Fitting a nanobody to a PD(D/E)XK endonuclease domain-containing protein

How can one binder suit a surface where greasy side chains, charged groups and backbone hydrogen-bonding sites lie side by side? That is the problem posed by the helices and strand at this site on the target, a PD(D/E)XK endonuclease domain-containing protein. Every structure here, and every gain, loss or tie, is computed rather than measured.

Target: MSYDPAIVGRYGKLVELWATDRYPLTLDYPVVDGLKFDASDEDGRPWDVKGSMVNGVRPTFKFWEDQHETLADADGGYALVWYRAEGREITVVSSRTVHARDLEITNWTNPGETHYRSHSQEAQISAERIRT

Starting nanobody: QVQLQESGGGLVQPGGSLRLSCAASGRIDGILEASWFRQAPGKEREFVAVATYRSDKTFYADSVQGRFTVSRDDAKNTVYLQMNSLKPEDTAVYYCAIYILEDGTRVYLYWGQGTQVTVSA

This is the structural model for those sequences.
Amino acid sequence: MSYDPAIVGRYGKLVELWATDRYPLTLDYPVVDGLKFDASDEDGRPWDVKGSMVNGVRPTFKFWEDQHETLADADGGYALVWYRAEGREITVVSSRTVHARDLEITNWTNPGETHYRSHSQEAQISAERIRT
Amino acid sequence: QVQLQESGGGLVQPGGSLRLSCAASGRIDGILEASWFRQAPGKEREFVAVATYRSDKTFYADSVQGRFTVSRDDAKNTVYLQMNSLKPEDTAVYYCAIYILEDGTRVYLYWGQGTQVTVSA
């Protein structure tokens, strides 16, 4: 387990800290099948924390097919956080957890060729669709 | 408003020890993570140590591992950096950075103003 200080002050870090305080998750960056996730639950299953910034545009969550399949196989999931951001702070508006097996994703597409994860498909899902 | 008060810096000989304190005051529901950074003259700010509150874990930069210990006193909302076996290369301004939870829904990062540590024969 390692700590990456380059993310200090980034909204993603604030979201991760909030989520792993709110839910019984440990921010320990587990590696499963060569993929890095954000947290582990009390049974040691991997979880990813994802934030969606509420603004004037339909907010989405981005998923990666390789991570999604690995989470589903490990019976892990996502902590999803809707938030507003201003300056150096966030305010959480809503949140939920969902196991990867229970989140159906059908719109996988290829990312651009220069993307660091170009070997995995990606999907964006409307945050409104997931909230309910 | 939250304020951070850093203290414990000073001049010390090589091999000596100092204990830095970073006390948070104001309306605080909790501290989620606290860290120490340092900046020597002419250099970029670098990570020194971190304590995570929920998981109660600590991490250290390689350069201070085994010599520095981060700890906390939750009743006082204070984080500490115990610095032992100090070396001239530890000379820097030390900053604390604390992630604070307010109202169960707001998270923000506060930085201290810095405290000077000088290690010189």
């Amino acid at each position: 387990m390692s700590y990456d200080p380059a993310i200090v002050g980034r909204y993603g870090k604030l979201v991760e800290l909030w989520a792993t305080d709110r839910y019984p998750l440990t921010l320990d960056y587990p590696v499963v099948d060569g993929l890095k996730f954000d947290a582990s639950d009390e049974d040691g299953r991997p979880w990813d924390v994802k934030g969606s910034m509420v603004n004037g545009v339909r907010p989405t969550f981005k998923f990666w097919e390789d991570q999604h399949e690995t989470l589903a196989d490990a019976d892990g999931g996502y902590a999803l956080v809707w938030y507003r951001a201003e300056g150096r702070e966030i305010t959480v508006v809503s949140s939920r957890t969902v196991h990867a097996r229970d989140l159906e994703i059908t719109n996988w597409t290829n990312p651009g060729e220069t993307h660091y994860r170009s070997h995995s498909q990606e999907a964006q899902i409307s945050a409104e669709r997931i909230r309910t | 408003q939250v304020q951070l008060q850093e203290s414990g810096g000073g001049l010390v000989q090589p091999g000596g020890s100092l204990r830095l304190s970073c006390a948070a005051s104001g309306r605080i529901d909790g501290i989620l993570e606290a860290s120490w950074f340092r900046q020597a003259p002419g250099k970029e700010r670098e990570f020194v140590a971190v304590a995570t509150y929920r998981s109660d874990k600590t991490f250290y930069a390689d350069s201070v591992q085994g010599r520095f210990t981060v700890s906390r006193d939750d009743a006082k909302n204070t984080v500490y950096l115990q610095m032992n076996s100090l070396k001239p290369e530890d000379t820097a301004v030390y900053y604390c950075a604390i992630y604070i939870l307010e109202d169960g829904t707001r998270v923000y990062l506060y930085w201290g103003q810095g405290t000077q540590v000088t290690v010189s024969a």

Numbering runs sequentially along each chain, not by an antibody scheme. Each mutant is made from, and compared with, the working design, the best nanobody so far.

1. Problem: Val107, in the binder's CDR3 loop, rests against target Leu14, Trp18 and Ile90 and shares a backbone hydrogen bond with Ile90. Does a mutant with aspartate in place of Val107 gain or lose affinity? Solution: It is predicted to lose heavily, and no reliable pose emerges. Burying a carboxylate in this hydrophobic patch is probably too costly.

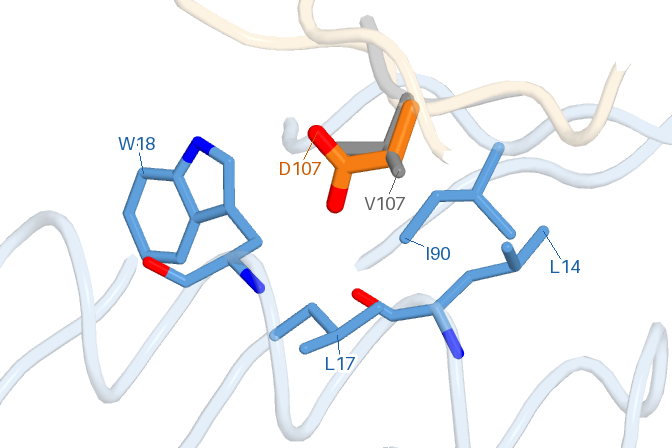
Aspartate (orange) in place of Val107 (gray), overlaid on the earlier pose, with target Leu14, Leu17, Trp18 and Ile90 (blue). Dashes in these pictures mark polar contacts in a single prediction; the text follows the consensus of the predictions, so the two can differ.

2. Problem: CDR3's Arg106 forms a salt bridge with target Glu89 and touches Thr91. Would tyrosine in place of Arg106 make a better or worse binder? Solution: A far worse one, by prediction. The complex cannot be modelled confidently, plausibly because a neutral ring cannot replace the charge pair.

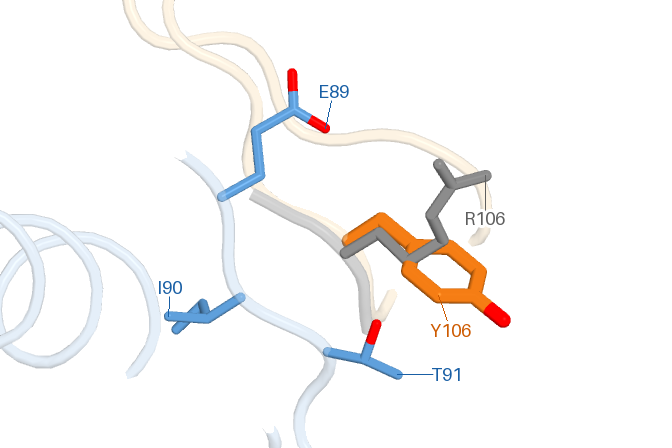
Tyrosine in place of Arg106, with target Glu89, Ile90 and Thr91.

3. Problem: CDR1's Glu33 pairs with target Lys13, hydrogen-bonds to Tyr3, and lies against Tyr3 and Leu17. Assess whether alanine in place of Glu33 is likely to raise or lower affinity. Solution: A large loss is expected. Ala33 keeps only the Leu17 contact, while binder Phe59 picks up target Asp28 and Tyr29. In this particular sequence, those gains apparently fail to repay the lost polar interactions.

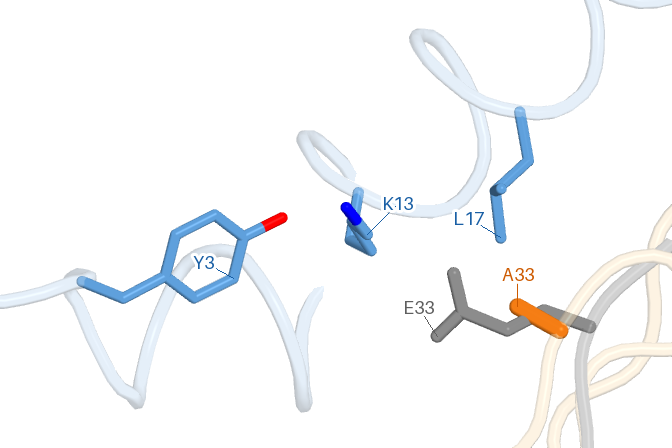
Alanine in place of Glu33, with target Tyr3, Lys13 and Leu17.

4. Problem: CDR2's Lys57 has no consistent contact with the target. Does asparagine in place of Lys57 give better affinity? Solution: Yes, predicted affinity improves, and this mutant becomes the working design. Asn57 finds no regular partner in this model either, so the contacts leave the gain unexplained.

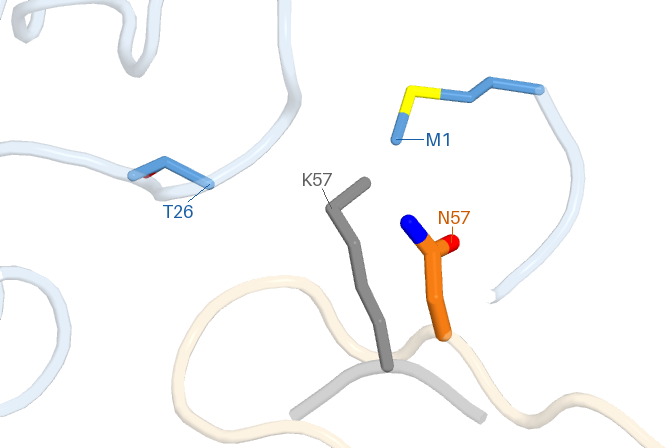
Asparagine in place of Lys57, with target Met1 and Thr26.

5. Problem: The backbone of CDR3's Gly104 hydrogen-bonds to target Trp18. Good or bad for binding: alanine in place of Gly104? Solution: Very bad, as computed. The hydrogen bond survives, binder Arg54 gains a salt bridge with target Asp21, and binder Leu109 gains a backbone bond with target Arg88, while framework Phe37 leaves target Pro5. These shifts do not account for so large a drop.

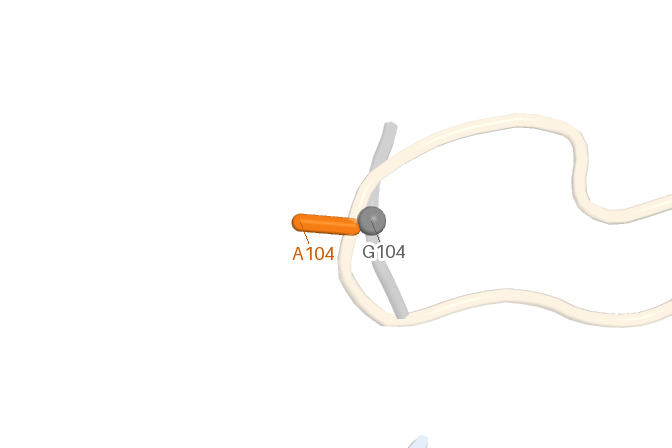
Alanine in place of Gly104, with no target residue near enough to draw.

6. Problem: CDR3's Tyr108 leans on target Glu89. In which direction does arginine in place of Tyr108 push binding? Solution: Upward in the prediction, so Arg108 joins the working design. It keeps the contact and adds a salt bridge to Glu89, while binder Thr105 settles against target Val92. A second positive charge beside this carboxylate is the likely benefit.

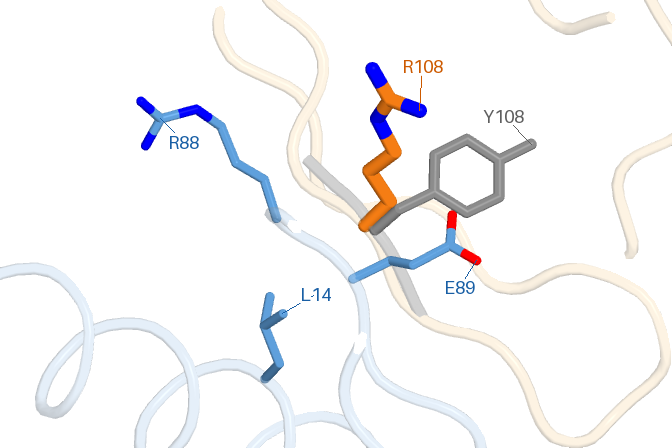
Arginine in place of Tyr108, with target Leu14, Arg88 and Glu89.

7. Problem: CDR2's Thr52 makes no lasting target contact. Does a mutant with isoleucine in place of Thr52 gain or lose affinity? Solution: Neither; computed affinity is about unchanged, and Thr52 stays. Binder Ile52 and Glu33 gain contact with target Tyr3, and framework Trp111 with target Val8, but binder Thr105 loses its packing against target Val92. The changes may simply cancel.

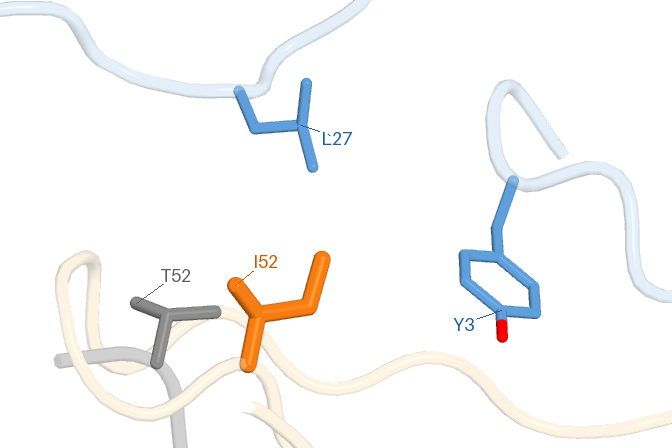
Isoleucine in place of Thr52, with target Tyr3 and Leu27.

8. Problem: CDR2's Arg54 hydrogen-bonds to the backbone of target Thr20 and Asp21, while binder Thr52 lacks a regular partner. Would lysine in place of Arg54, with isoleucine in place of Thr52, make a better or worse binder? Solution: Predicted binding stays comparable, and neither substitution is kept. Lys54 touches target Thr20 and bonds to the backbone of Thr20 and Tyr23; Ile52 only grazes target Tyr3 and Leu27. Contacts elsewhere shift as in the previous mutant, suggesting another even trade.

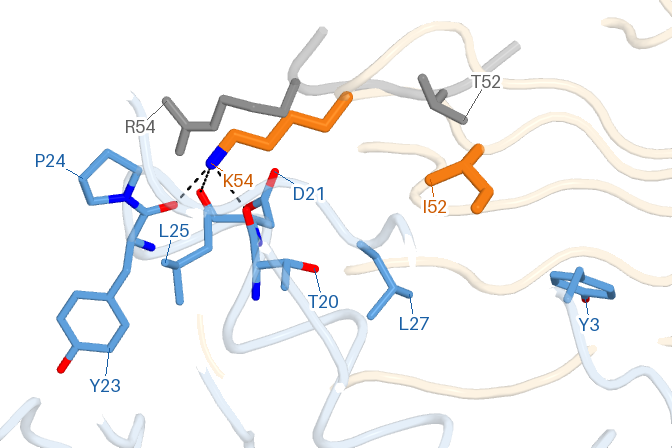
Lysine in place of Arg54 and isoleucine in place of Thr52, with target Tyr3, Thr20, Asp21, Tyr23 and Leu27.

9. Problem: Binder Arg54 still bonds to the backbone of target Thr20 and Asp21. Assess the likely effect of lysine in place of Arg54 alone. Solution: Affinity is expected to hold, and the working design stands. Lys54 touches both residues and bonds to their backbone and that of target Tyr23, while binder Thr105 loses its packing against target Val92. Either long, positive hydrogen-bond donor seems to serve.

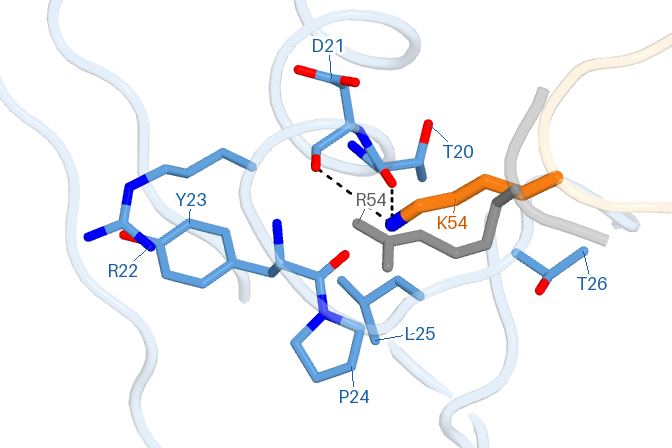
Lysine in place of Arg54, with target Thr20, Asp21 and Tyr23.

10. Problem: CDR3's Thr105 touches target Val92 and pairs with its backbone. Binder Val107 pairs with target Ile90's backbone and contacts Leu14 and Trp18. Does asparagine in place of Thr105, with threonine in place of Val107, improve affinity? Solution: No, predicted affinity is far poorer, with no dependable pose. Threonine's hydroxyl may suit the hydrophobic patch badly, but the two substitutions cannot be judged separately.

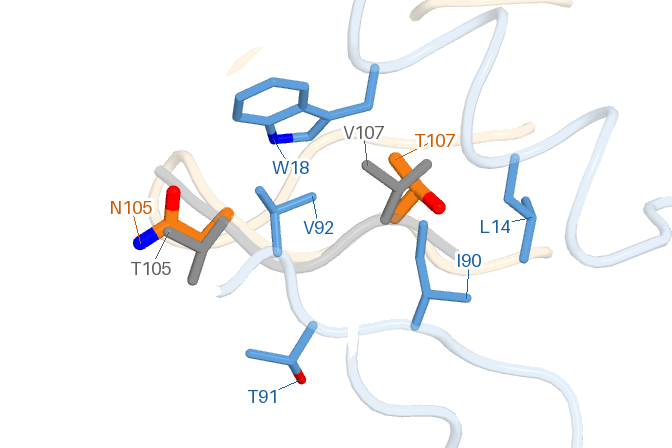
Asparagine in place of Thr105 and threonine in place of Val107, with target Leu14, Trp18, Ile90 and Val92.

11. Problem: CDR3's Asp103 has no stable target contact. Good or bad for binding: serine in place of Asp103? Solution: Neither, as modelled, so aspartate remains. Ser103 is equally unengaged, although framework Trp111 gains contact with target Val8. This side chain probably contributes little to the interface.

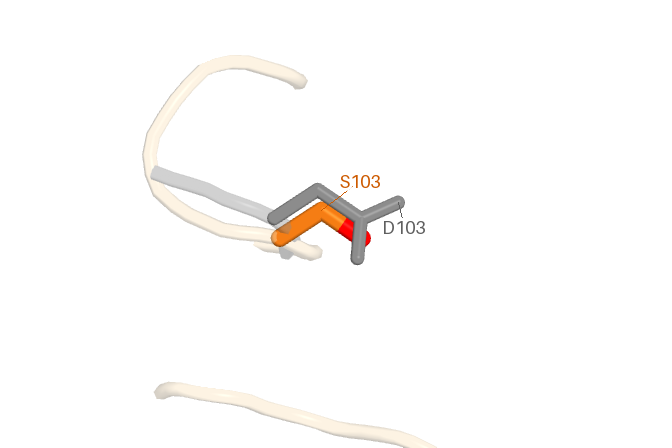
Serine in place of Asp103, with no target residue near enough to draw.

12. Problem: Binder Thr105 and Val107 pair with the target strand and together contact its Val92 and the helical Leu14 and Trp18. Which way does serine in place of Thr105, with threonine in place of Val107, push binding? Solution: Sharply downward in the prediction, leaving the pose uncertain. Thr107, shared with mutant 10, is the natural suspect because it swaps a methyl for a hydroxyl, though neither mutant isolates it.

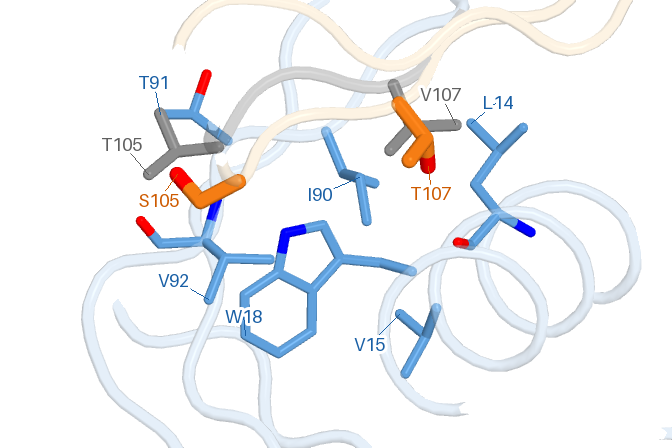
Serine in place of Thr105 and threonine in place of Val107, overlaid on the earlier pose, with target Leu14, Trp18, Ile90 and Val92.

13. Problem: CDR2's Ser55 just brushes target Thr26. Does a mutant with arginine in place of Ser55 gain or lose affinity? Solution: Neither; modelled affinity is similar, and serine stays. Arg55 lies against Thr26 and hydrogen-bonds to it, but restraining and desolvating a long, charged side chain may cancel the benefit.

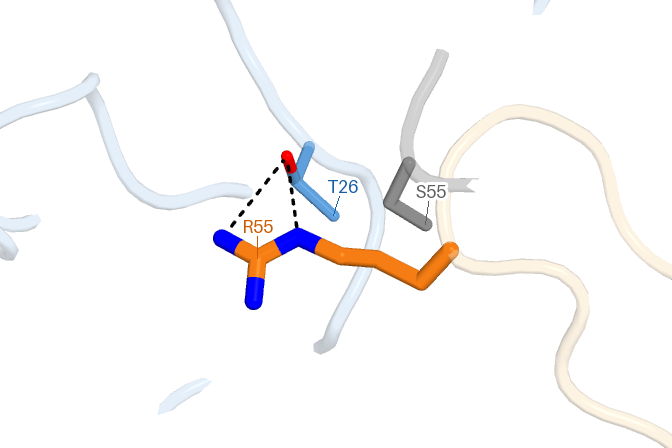
Arginine in place of Ser55, with target Thr26.

14. Problem: Binder Glu33 forms a salt bridge with target Lys13 and touches Leu17, and binder Gly104's backbone bonds to target Trp18. Would alanine in place of Glu33, with proline in place of Gly104, make a better or worse binder? Solution: A better one, by prediction, and both enter the working design. The salt bridge disappears, but the Leu17 contact and Trp18 bond persist. Binder Phe59 gains target Asp28 and Tyr29, binder Arg106 gains target Thr91, and binder Thr105 loses its packing against target Val92. Proline's ring may fix CDR3 in a useful shape that alanine could not. However, proline was not tested alone and the background has changed since mutant 3, so neither substitution can take the credit.

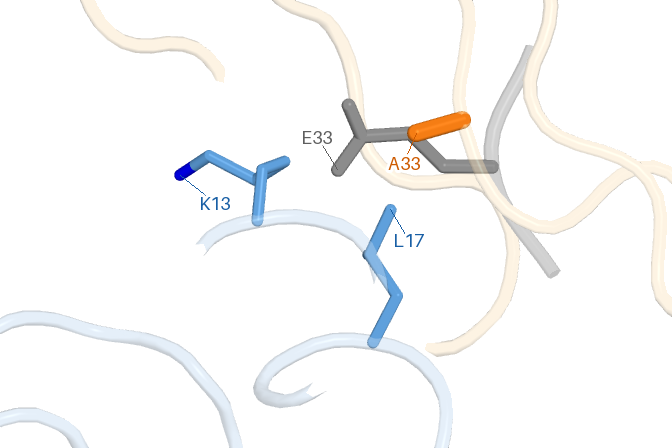
Alanine in place of Glu33, with target Lys13 and Leu17.

15. Problem: Binder Asn57 now hydrogen-bonds to target Leu27's backbone, and binder Arg106 contacts target Thr91 and forms a salt bridge with Glu89. Assess glycine in place of Asn57 together with tyrosine in place of Arg106. Solution: A large loss of affinity is expected, and no convincing pose is found. Tyr106 was damaging alone, so the missing charge pair is a plausible cause; glycine's share is unknown.

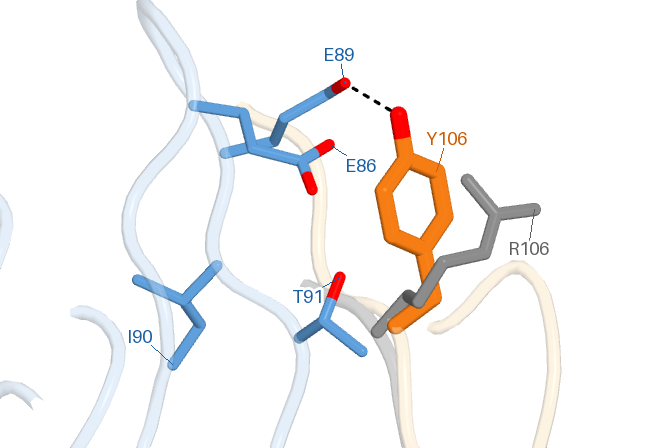
Tyrosine in place of Arg106, with target Glu86, Glu89, Ile90 and Thr91.

The best design overall is mutant 14, carrying Ala33, Asn57, Pro104 and Arg108. Its interface is modelled confidently, and it is predicted to bind far better than the starting nanobody.

Final nanobody: QVQLQESGGGLVQPGGSLRLSCAASGRIDGILAASWFRQAPGKEREFVAVATYRSDNTFYADSVQGRFTVSRDDAKNTVYLQMNSLKPEDTAVYYCAIYILEDPTRVRLYWGQGTQVTVSA

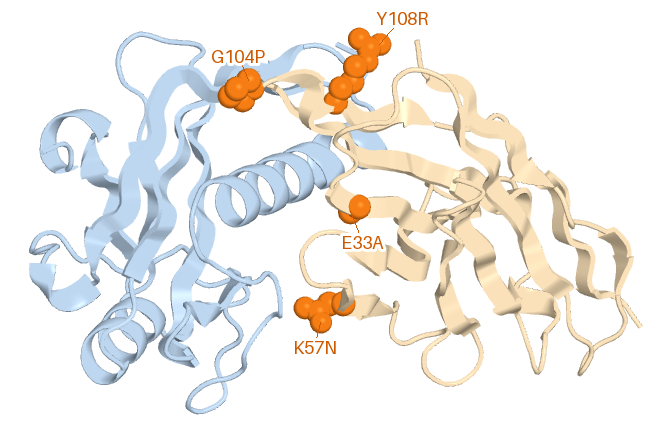
The final complex, with the target pale blue, the binder pale orange and the substituted side chains as orange spheres.

The predictions favor a CDR3 whose backbone at 105, 107 and 109 pairs with target Val92, Ile90 and Arg88. They favor nonpolar valine at 107 against target Leu14 and Trp18, and arginines at 106 and 108 beside target Glu89. Binder Leu32 and Tyr99 supply aliphatic and aromatic cover for the helix around target Leu17, and binder Phe59 meets target Asp28 and Tyr29. Position 54 accepts arginine or lysine, and 57 does better with asparagine than lysine.

Ala33 is favored only in the sequence that also carries Pro104. The predictions argue against polar side chains at 107, tyrosine at 106, and lone alanine substitutions at 33 or 104, and they show no clear reward for the added contacts at 52 or 55.